# Reading the interface between a nanobody and Veg protein

The target is Veg protein from Eubacteriales, possibly a single domain of it: MIGQNGLASIKANIENHVGEKVTLKSNGGRKKIVVNNGVIEKTYPSIFVVRLDSDTQRTVTYSYSDVLTKSVQIVFGA

The starting binder is a nanobody (VHH): DVQLQESGGGLVQAGGSLRLSCAASGSISSMTATGWWRQAPGKEREFVARITNSGITKLADSVKGRFTISIDSAENTLALQMNRLKPEDTAVYYCFAARGTTYWGQGTQVTVSS

The two are predicted to dock like this:
Amino acid sequence: MIGQNGLASIKANIENHVGEKVTLKSNGGRKKIVVNNGVIEKTYPSIFVVRLDSDTQRTVTYSYSDVLTKSVQIVFGA
Amino acid sequence: DVQLQESGGGLVQAGGSLRLSCAASGSISSMTATGWWRQAPGKEREFVARITNSGITKLADSVKGRFTISIDSAENTLALQMNRLKPEDTAVYYCFAARGTTYWGQGTQVTVSS
């Protein structure tokens, strides 16, 4: 089987869903939860880029490690 | 669960061609994307190609112009046509299908001799 490393599995799964709609929830500080909806646009070795539905001129960057630690929660399809 | 089984691997001389197939237990058209990754000995796995449910394809730069990805809806199979093979293409090739999670096949060996 291709690697059981949690980070590698998360990275491959996100890469396999480039172009897919996603919802991302993250801590915005001061007990604020930030929810972003968008499309996975690009991936890089440590991060991925989501283009926002609410403002298609704007992107937000997330790290694979934050998904691993569940500091960022990702839901595919939306 | 979707179960995936690759076939079509083997030994081929440099410059030759192979066609890999991936049979799926569930409908390929219901997946967000399907495609191929590969892993050479001692290396991390590497993206090769994918095709989305809308027909949009992406290929790794190292295989553009040589590999073609396609879906045979009638046979419910994913195919990878590999032309002008190089020794650097030697790897285990894994098909995948993705819809929220990624399902992987067991892999098929491709060996390109110089």
């Amino acid at each position: 089987m291709i690697g059981q490393n949690g980070l590698a599995s998360i990275k491959a799964n996100i890469e396999n869903h480039v172009g897919e709609k996603v919802t991302l929830k993250s801590n915005g500080g001061r007990k604020k939860i930030v929810v972003n909806n968008g499309v996975i646009e690009k991936t890089y070795p440590s991060i991925f880029v989501v283009r926002l539905d609410s403002d298609t001129q704007r992107t937000v960057t997330y790290s694979y490690s934050d998904v691993l630690t569940k500091s960022v929660q990702i839901v595919f399809g939306a | 669960d979707v179960q995936l089984q690759e076939s079509g691997g083997g030994l081929v001389q440099a410059g030759g061609s192979l066609r890999l197939s991936c049979a799926a237990s569930g409908s390929i058209s219901s997946m967000t994307a399907t495609g191929w990754w590969r892993q050479a000995p001692g290396k991390e796995r590497e993206f090769v190609a994918r095709i989305t449910n809308s027909g949009i394809t992406k290929l790794a730069d190292s295989v553009k112009g040589r590999f073609t990805i396609s879906i045979d809806s009638a046979e419910n199979t994913l195919a990878l046509q590999m032309n002008r093979l190089k020794p650097e293409d030697t790897a285990v090739y894994y098909c995948f299908a993705a819809r929220g999670t990624t399902y992987w096949g067991q892999g098929t060996q491709v060996t390109v001799s110089s």

The target's site comprises helical residues Ala12, Asn13, Glu15, Asn16 and His17, strand residues Glu20, Ile74, Val75 and Phe76, and loop residues Ile2, Val18 and Gly77. Numbering runs sequentially along each chain and follows no antibody scheme.

At the start, the binder's CDR3 lies against the helix, with Phe96 on Asn16, Ala98 on His17, and hydrogen bonds from Gly100 and Thr102. The binder's Thr32 meets Glu20 and its Arg50 touches Val18. From the framework, Trp37 meets the helix, while Arg45, Tyr94 and Trp104 rest against the target's Ile2.

All structures and outcomes here come from computation, and none from laboratory measurement. Each variant is built on, and compared with, the best design so far, called the incumbent.

## Gly100→Gln

Problem: What happens when the binder's Gly100, in CDR3, becomes glutamine?

Solution: The variant ranks lower. Glycine's backbone hydrogen-bonds to the target's Asn13 and His17, whereas the variant cannot be placed reliably on the target. In this setting the loop may need glycine's flexibility.

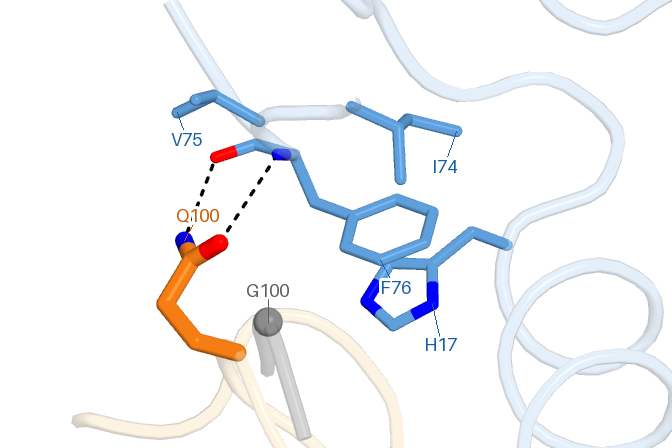
Gly100→Gln near the target's His17, Ile74, Val75 and Phe76, with the old side chain gray, the new one orange and target residues blue. The close-ups each come from a single predicted structure, whose polar contacts are dashed; a bond that most other predictions lack is treated as absent in the text.

## Ala33→Pro, Ile56→Thr and Gly100→Gln

Problem: How does Gly100→Gln fare alongside Ala33→Pro in CDR1 and Ile56→Thr in CDR2?

Solution: The trio comes out behind in the prediction. In the incumbent, Ala33 only grazes the target's Asn16, and Ile56 has no lasting contact. The variant's position is uncertain, and no single replacement can be blamed.

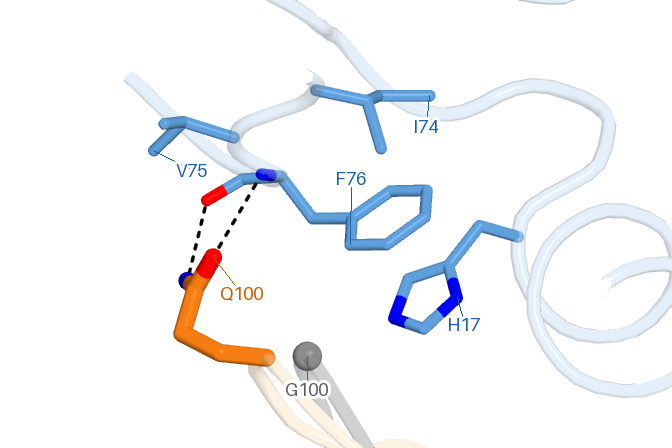
Gly100→Gln beside the target's His17, Ile74, Val75 and Phe76.

## Ala33→Pro

Problem: What does Ala33→Pro do on its own?

Solution: Predicted affinity is far lower, and no dependable binding arrangement emerges. Alanine's faint contact with the target's Asn16 hardly explains so large a loss. Proline restricts the backbone and may constrain CDR1 unhelpfully here. The starting design remains the incumbent.

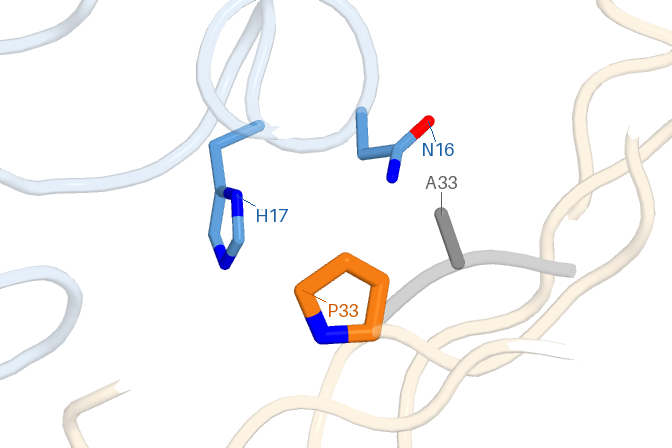
Ala33→Pro with the target's Asn16 and His17.

## Arg50→Lys, Asn53→Arg and Thr57→Ala

Problem: What follows from making Arg50→Lys, Asn53→Arg and Thr57→Ala together in CDR2?

Solution: This is a better predicted binder, and all three replacements carry forward. Where Arg50 lay against the target's Val18, Lys50 hydrogen-bonds to the backbone of Glu15, a natural role for lysine's amino group. Positions 53 and 57 have no consistent target contact before or after. The new bond may help, but the credit belongs to the group.

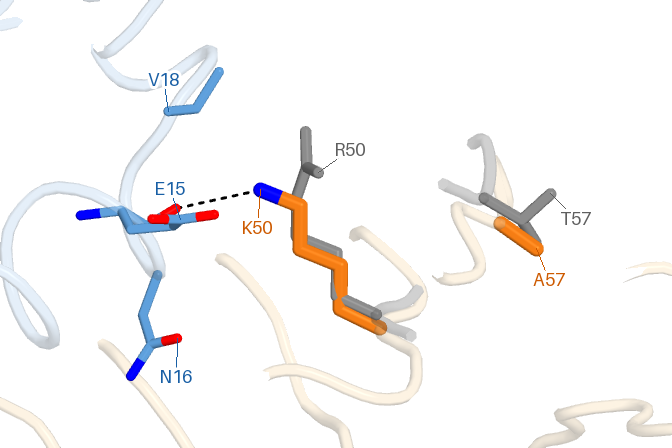
Arg50→Lys and Thr57→Ala, shown with the target's Glu15, Asn16 and Val18.

## Phe96→Gln

Problem: How does the binder respond when CDR3's aromatic Phe96 becomes polar glutamine?

Solution: The variant ranks far lower. Phe96 presses against the target's Asn16, and with glutamine the modelled complex becomes unreliable. A polar target residue does not always call for a polar partner: the ring probably offers a broad surface that glutamine cannot.

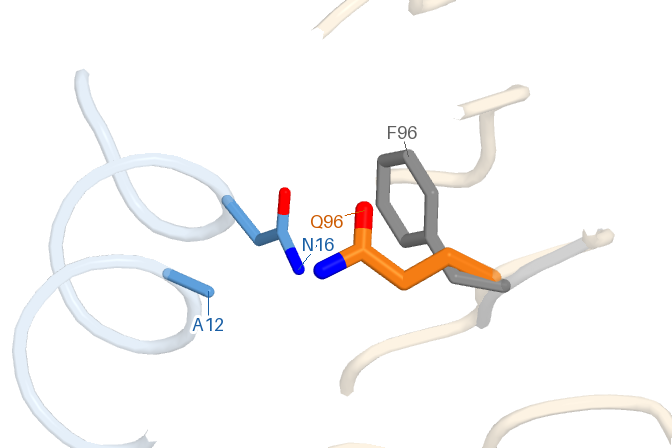
Phe96→Gln, overlaid on the earlier design's pose, with the target's Ala12 and Asn16.

## Ala33→Pro

Problem: What does Ala33→Pro do with Lys50, Arg53 and Ala57 in place?

Solution: It comes out ahead in the prediction and joins the incumbent. Alanine only brushed the target's Asn16, but proline sits against Glu20, while the binder's Thr32 gives up its packing there. Arg53 now also lies against Glu20 and forms a salt bridge with it. Proline's earlier loss and present gain suggest that its value depends on the CDR2 residues nearby.

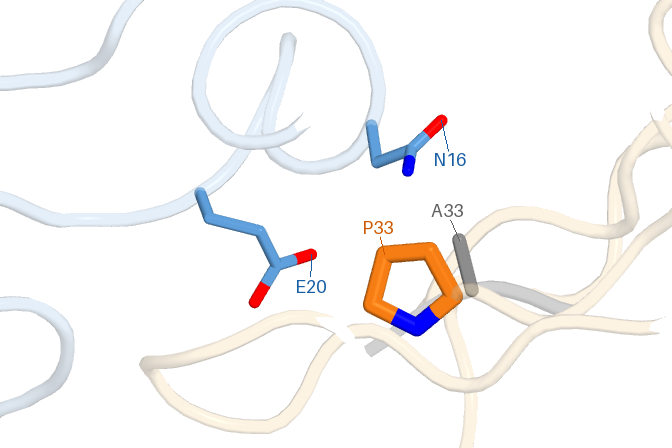
Ala33→Pro with the target's Asn16 and Glu20.

## Pro33→Ile, Ala98→Gly and Thr102→Ile

Problem: What is the combined effect of Pro33→Ile in CDR1 with Ala98→Gly and Thr102→Ile in CDR3?

Solution: The combination is predicted to impair binding severely, and it yields no trustworthy placement. It removes the proline that meets the target's Glu20, the methyl group beside Asn16 and His17, and the hydroxyl that bonds to Asn13 and Asn16. Any of these losses could matter.

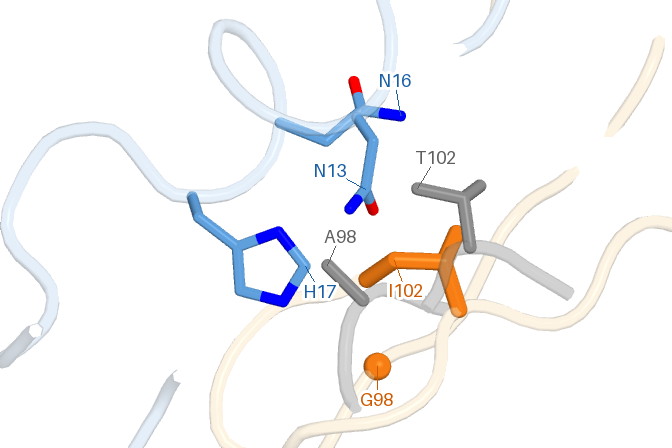
Thr102→Ile and Ala98→Gly, laid onto the earlier pose, with the target's Asn13, Asn16 and His17.

## Phe96→Leu

Problem: How does leucine, hydrophobic but not aromatic, do in place of Phe96?

Solution: It makes a much poorer predicted binder, with no clear position on the target. Since both leucine and glutamine fall short, the contact with the target's Asn16 seems to need the ring's size or flat shape, beyond hydrophobicity alone.

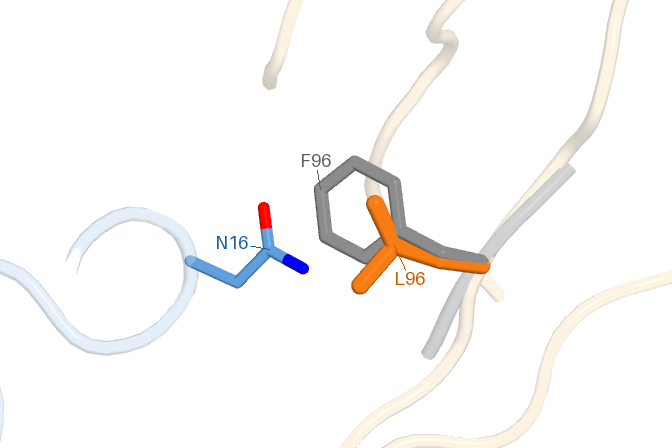
Phe96→Leu, superimposed on the earlier pose, beside the target's Asn16.

## Pro33→Lys

Problem: What happens when CDR1 gains a positive charge through Pro33→Lys?

Solution: Predicted affinity drops sharply. Proline rests on the target's Glu20, and although lysine could in principle pair with that acid, the model finds no convincing complex. A compact, rigid residue apparently suits this spot better than a long, flexible one.

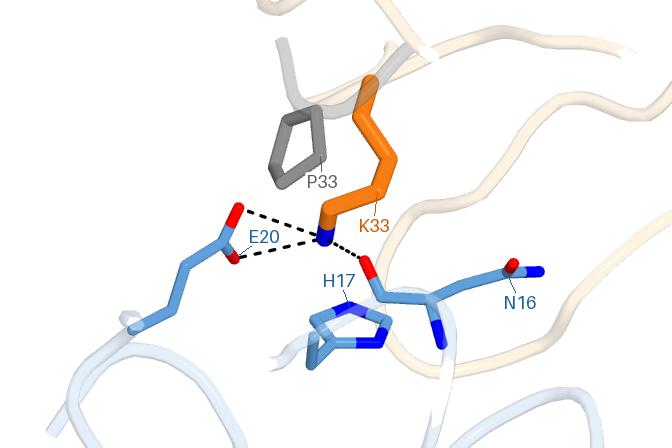
Pro33→Lys near the target's Asn16, His17 and Glu20.

## Arg53→Asn

Problem: What if Arg53 in CDR2 returns to its original asparagine?

Solution: The reversion falls far behind in the prediction, and its binding arrangement is uncertain. Short, neutral asparagine cannot reproduce arginine's salt bridge with the target's Glu20. This isolates Arg53 as important once Pro33 is present, although it had no stable contact on arrival.

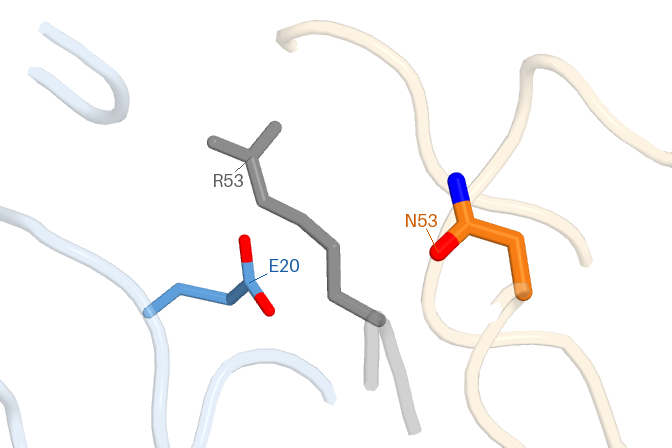
Arg53→Asn, placed on the earlier pose, with the target's Glu20.

## Ala98→Val

Problem: How does a slightly larger side chain, Ala98→Val, fare in CDR3?

Solution: The variant ranks much lower and cannot be positioned with confidence. Alanine nestles against the target's Asn16 and His17, where branched valine may simply have too little room.

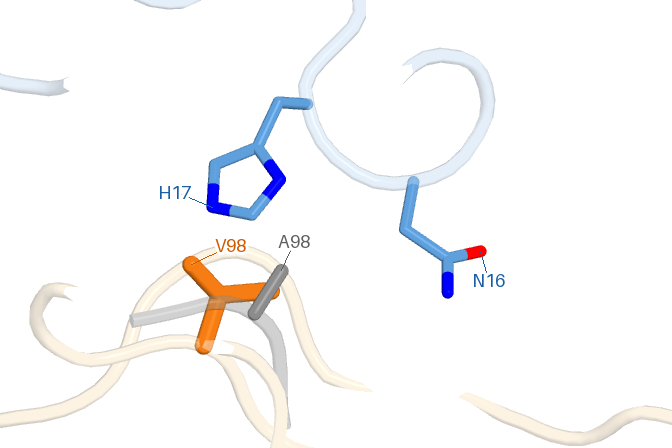
Ala98→Val, overlaid on the earlier pose, with the target's Asn16 and His17.

## Phe96→Gln

Problem: What does Phe96→Gln do now that the incumbent carries Pro33?

Solution: Again it gives a far poorer predicted binder. Without the ring against the target's Asn16, no reliable complex appears. The preference for phenylalanine holds in both backgrounds.

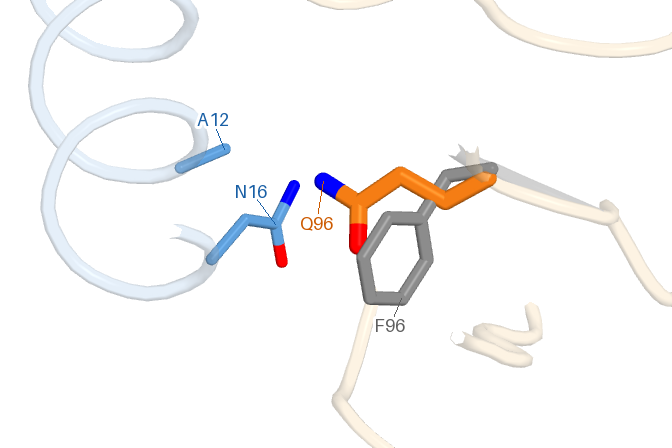
Phe96→Gln, laid onto the earlier pose, near the target's Ala12 and Asn16.

## Gly100→Pro

Problem: What comes of stiffening CDR3 with Gly100→Pro?

Solution: Predicted affinity is lower. Proline keeps the backbone hydrogen bond to the target's Asn13 and reaches Phe76, but loses the bond to His17. Elsewhere in the binder, Trp37 leaves Ala12, Lys50 loses its bond to Glu15, and Arg53 trades packing on Glu20 for a hydrogen bond from its own backbone. Touching Phe76 seems insufficient to repay these shifts.

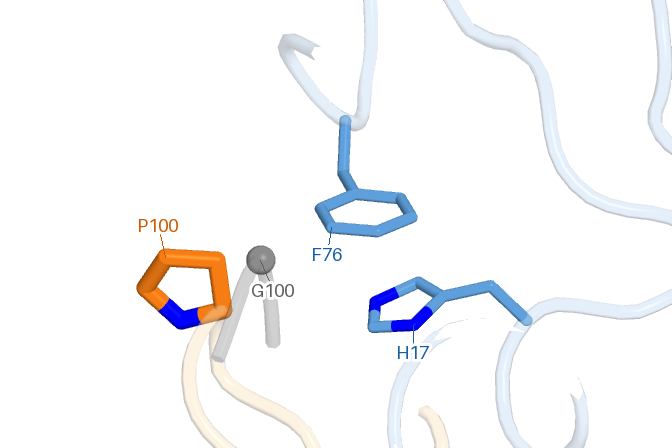
Gly100→Pro with the target's His17 and Phe76.

## Thr102→Leu

Problem: What is the effect of Thr102→Leu in CDR3?

Solution: It is predicted to impair binding greatly, leaving the complex poorly defined. Threonine bonds to the target's Asn13 through its backbone, and to Asn13 and Asn16 through its hydroxyl. Leucine is bulkier and has no hydroxyl, so it probably leaves those amides unsatisfied, as isoleucine may have done earlier.

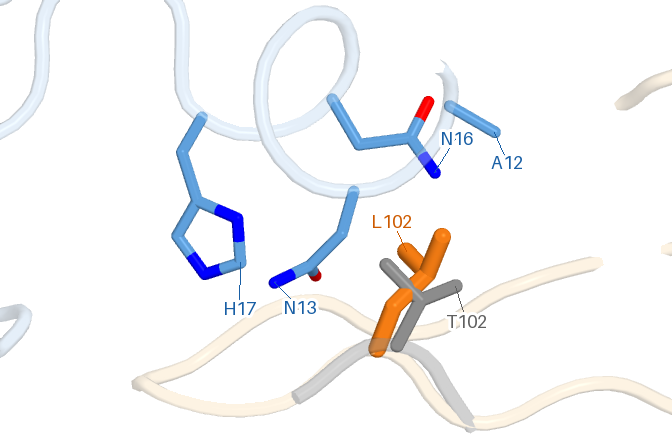
Thr102→Leu, superimposed on the earlier pose, with the target's Ala12, Asn13, Asn16 and His17.

## Pro33→Asn

Problem: How does a small polar residue, introduced by Pro33→Asn, compare in CDR1?

Solution: It ranks lower. Asn33 hydrogen-bonds to the target's Glu20 and the backbone of Asn16, and the binder's Thr32 settles against Glu20 again. However, Arg53 loses both its packing and its salt bridge there. New hydrogen bonds can cost more than they bring, here perhaps by disrupting an arrangement that proline supports.

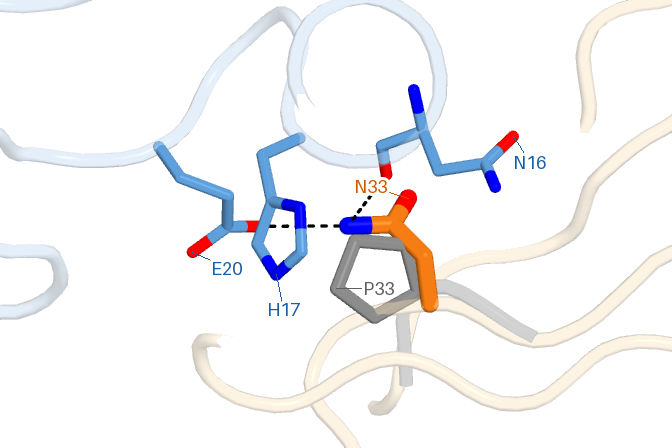
Pro33→Asn with the target's Asn16, His17 and Glu20.

## Gly100→Gln

Problem: What does Gly100→Gln do in a binder carrying Pro33, Lys50, Arg53 and Ala57?

Solution: Here it is predicted to improve binding, and it becomes the incumbent. Gln100 keeps the backbone bond to the target's Asn13 and gives up the one to His17. Its side chain lies along Phe76 and hydrogen-bonds to that residue's backbone, which proline's side chain cannot do.

Elsewhere, the binder's Pro33 gains contact with His17, and the backbones of Ala98 and Arg53 bond to His17 and Glu20 respectively. Lys50's bond to Glu15 is lost, as is the packing of Arg53 on Glu20 and of Ala98 on Asn16. Since glutamine hurts the starting design, the intervening replacements probably provide a setting in which it can work.

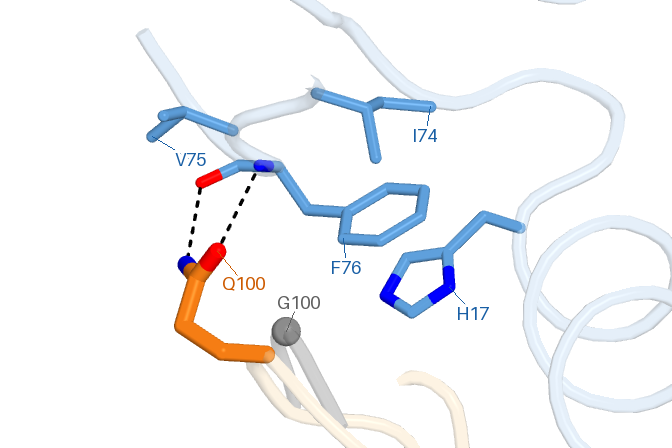
Gly100→Gln alongside the target's His17, Ile74, Val75 and Phe76.

## Thr34→Val

Problem: What happens when Thr34→Val exchanges a hydroxyl for a methyl group in CDR1?

Solution: Predicted affinity is essentially unchanged, so the incumbent keeps threonine. Neither residue makes lasting contact with the target, and their similar shapes may explain the indifference.

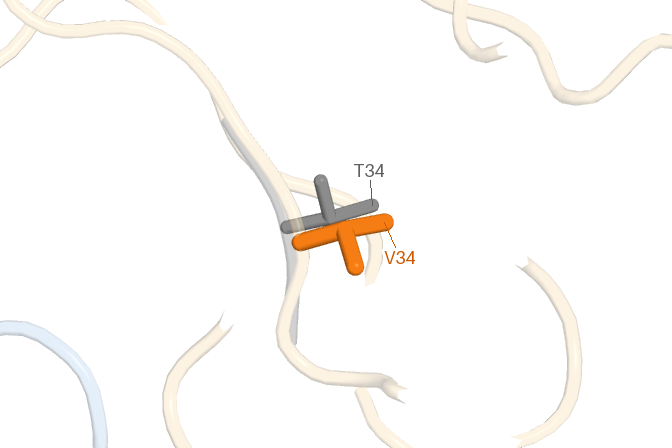
Thr34→Val, with no target residue near enough to be drawn.

## What this target wants

The best design carries Ala33→Pro, Arg50→Lys, Asn53→Arg, Thr57→Ala and Gly100→Gln. It ranks far higher than the start, with a confidently predicted interface.

Its sequence is: DVQLQESGGGLVQAGGSLRLSCAASGSISSMTPTGWWRQAPGKEREFVAKITRSGIAKLADSVKGRFTISIDSAENTLALQMNRLKPEDTAVYYCFAARQTTYWGQGTQVTVSS

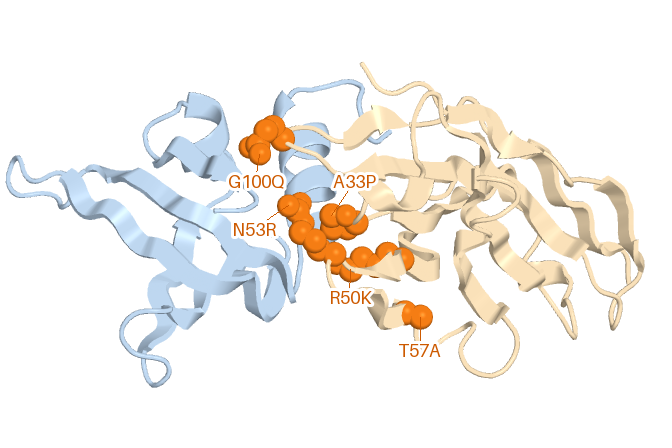
The whole final complex, with the target pale blue, the binder pale orange and side chains that differ from the start as orange spheres.

Along the target's helix, the predictions favor aromatic Phe96 against Asn16, small Ala98 beside His17, and the hydroxyl of Thr102 between Asn13 and Asn16. In the final model the binder's Trp37 also meets Glu15 and Asn16, Lys50 bonds to the backbones of Asn16 and Val18, Arg99's backbone bonds to His17, and Arg45 rests on Ile2. These last four positions are never varied alone.

Near the target's Glu20, the predictions favor rigid Pro33 together with Arg53, though arginine's firm contact there is finally a backbone hydrogen bond. With these and the other CDR2 replacements present, they also favor Gln100, whose long polar side chain engages the target's Phe76.

The predictions disfavor leucine or glutamine at binder position 96, valine at 98, leucine at 102, proline at 100, lysine or asparagine at 33, and asparagine at 53 alongside Pro33. Above all, they favor judging each replacement in context, since Pro33 and Gln100 each lower predicted affinity in the starting design and raise it in a later one.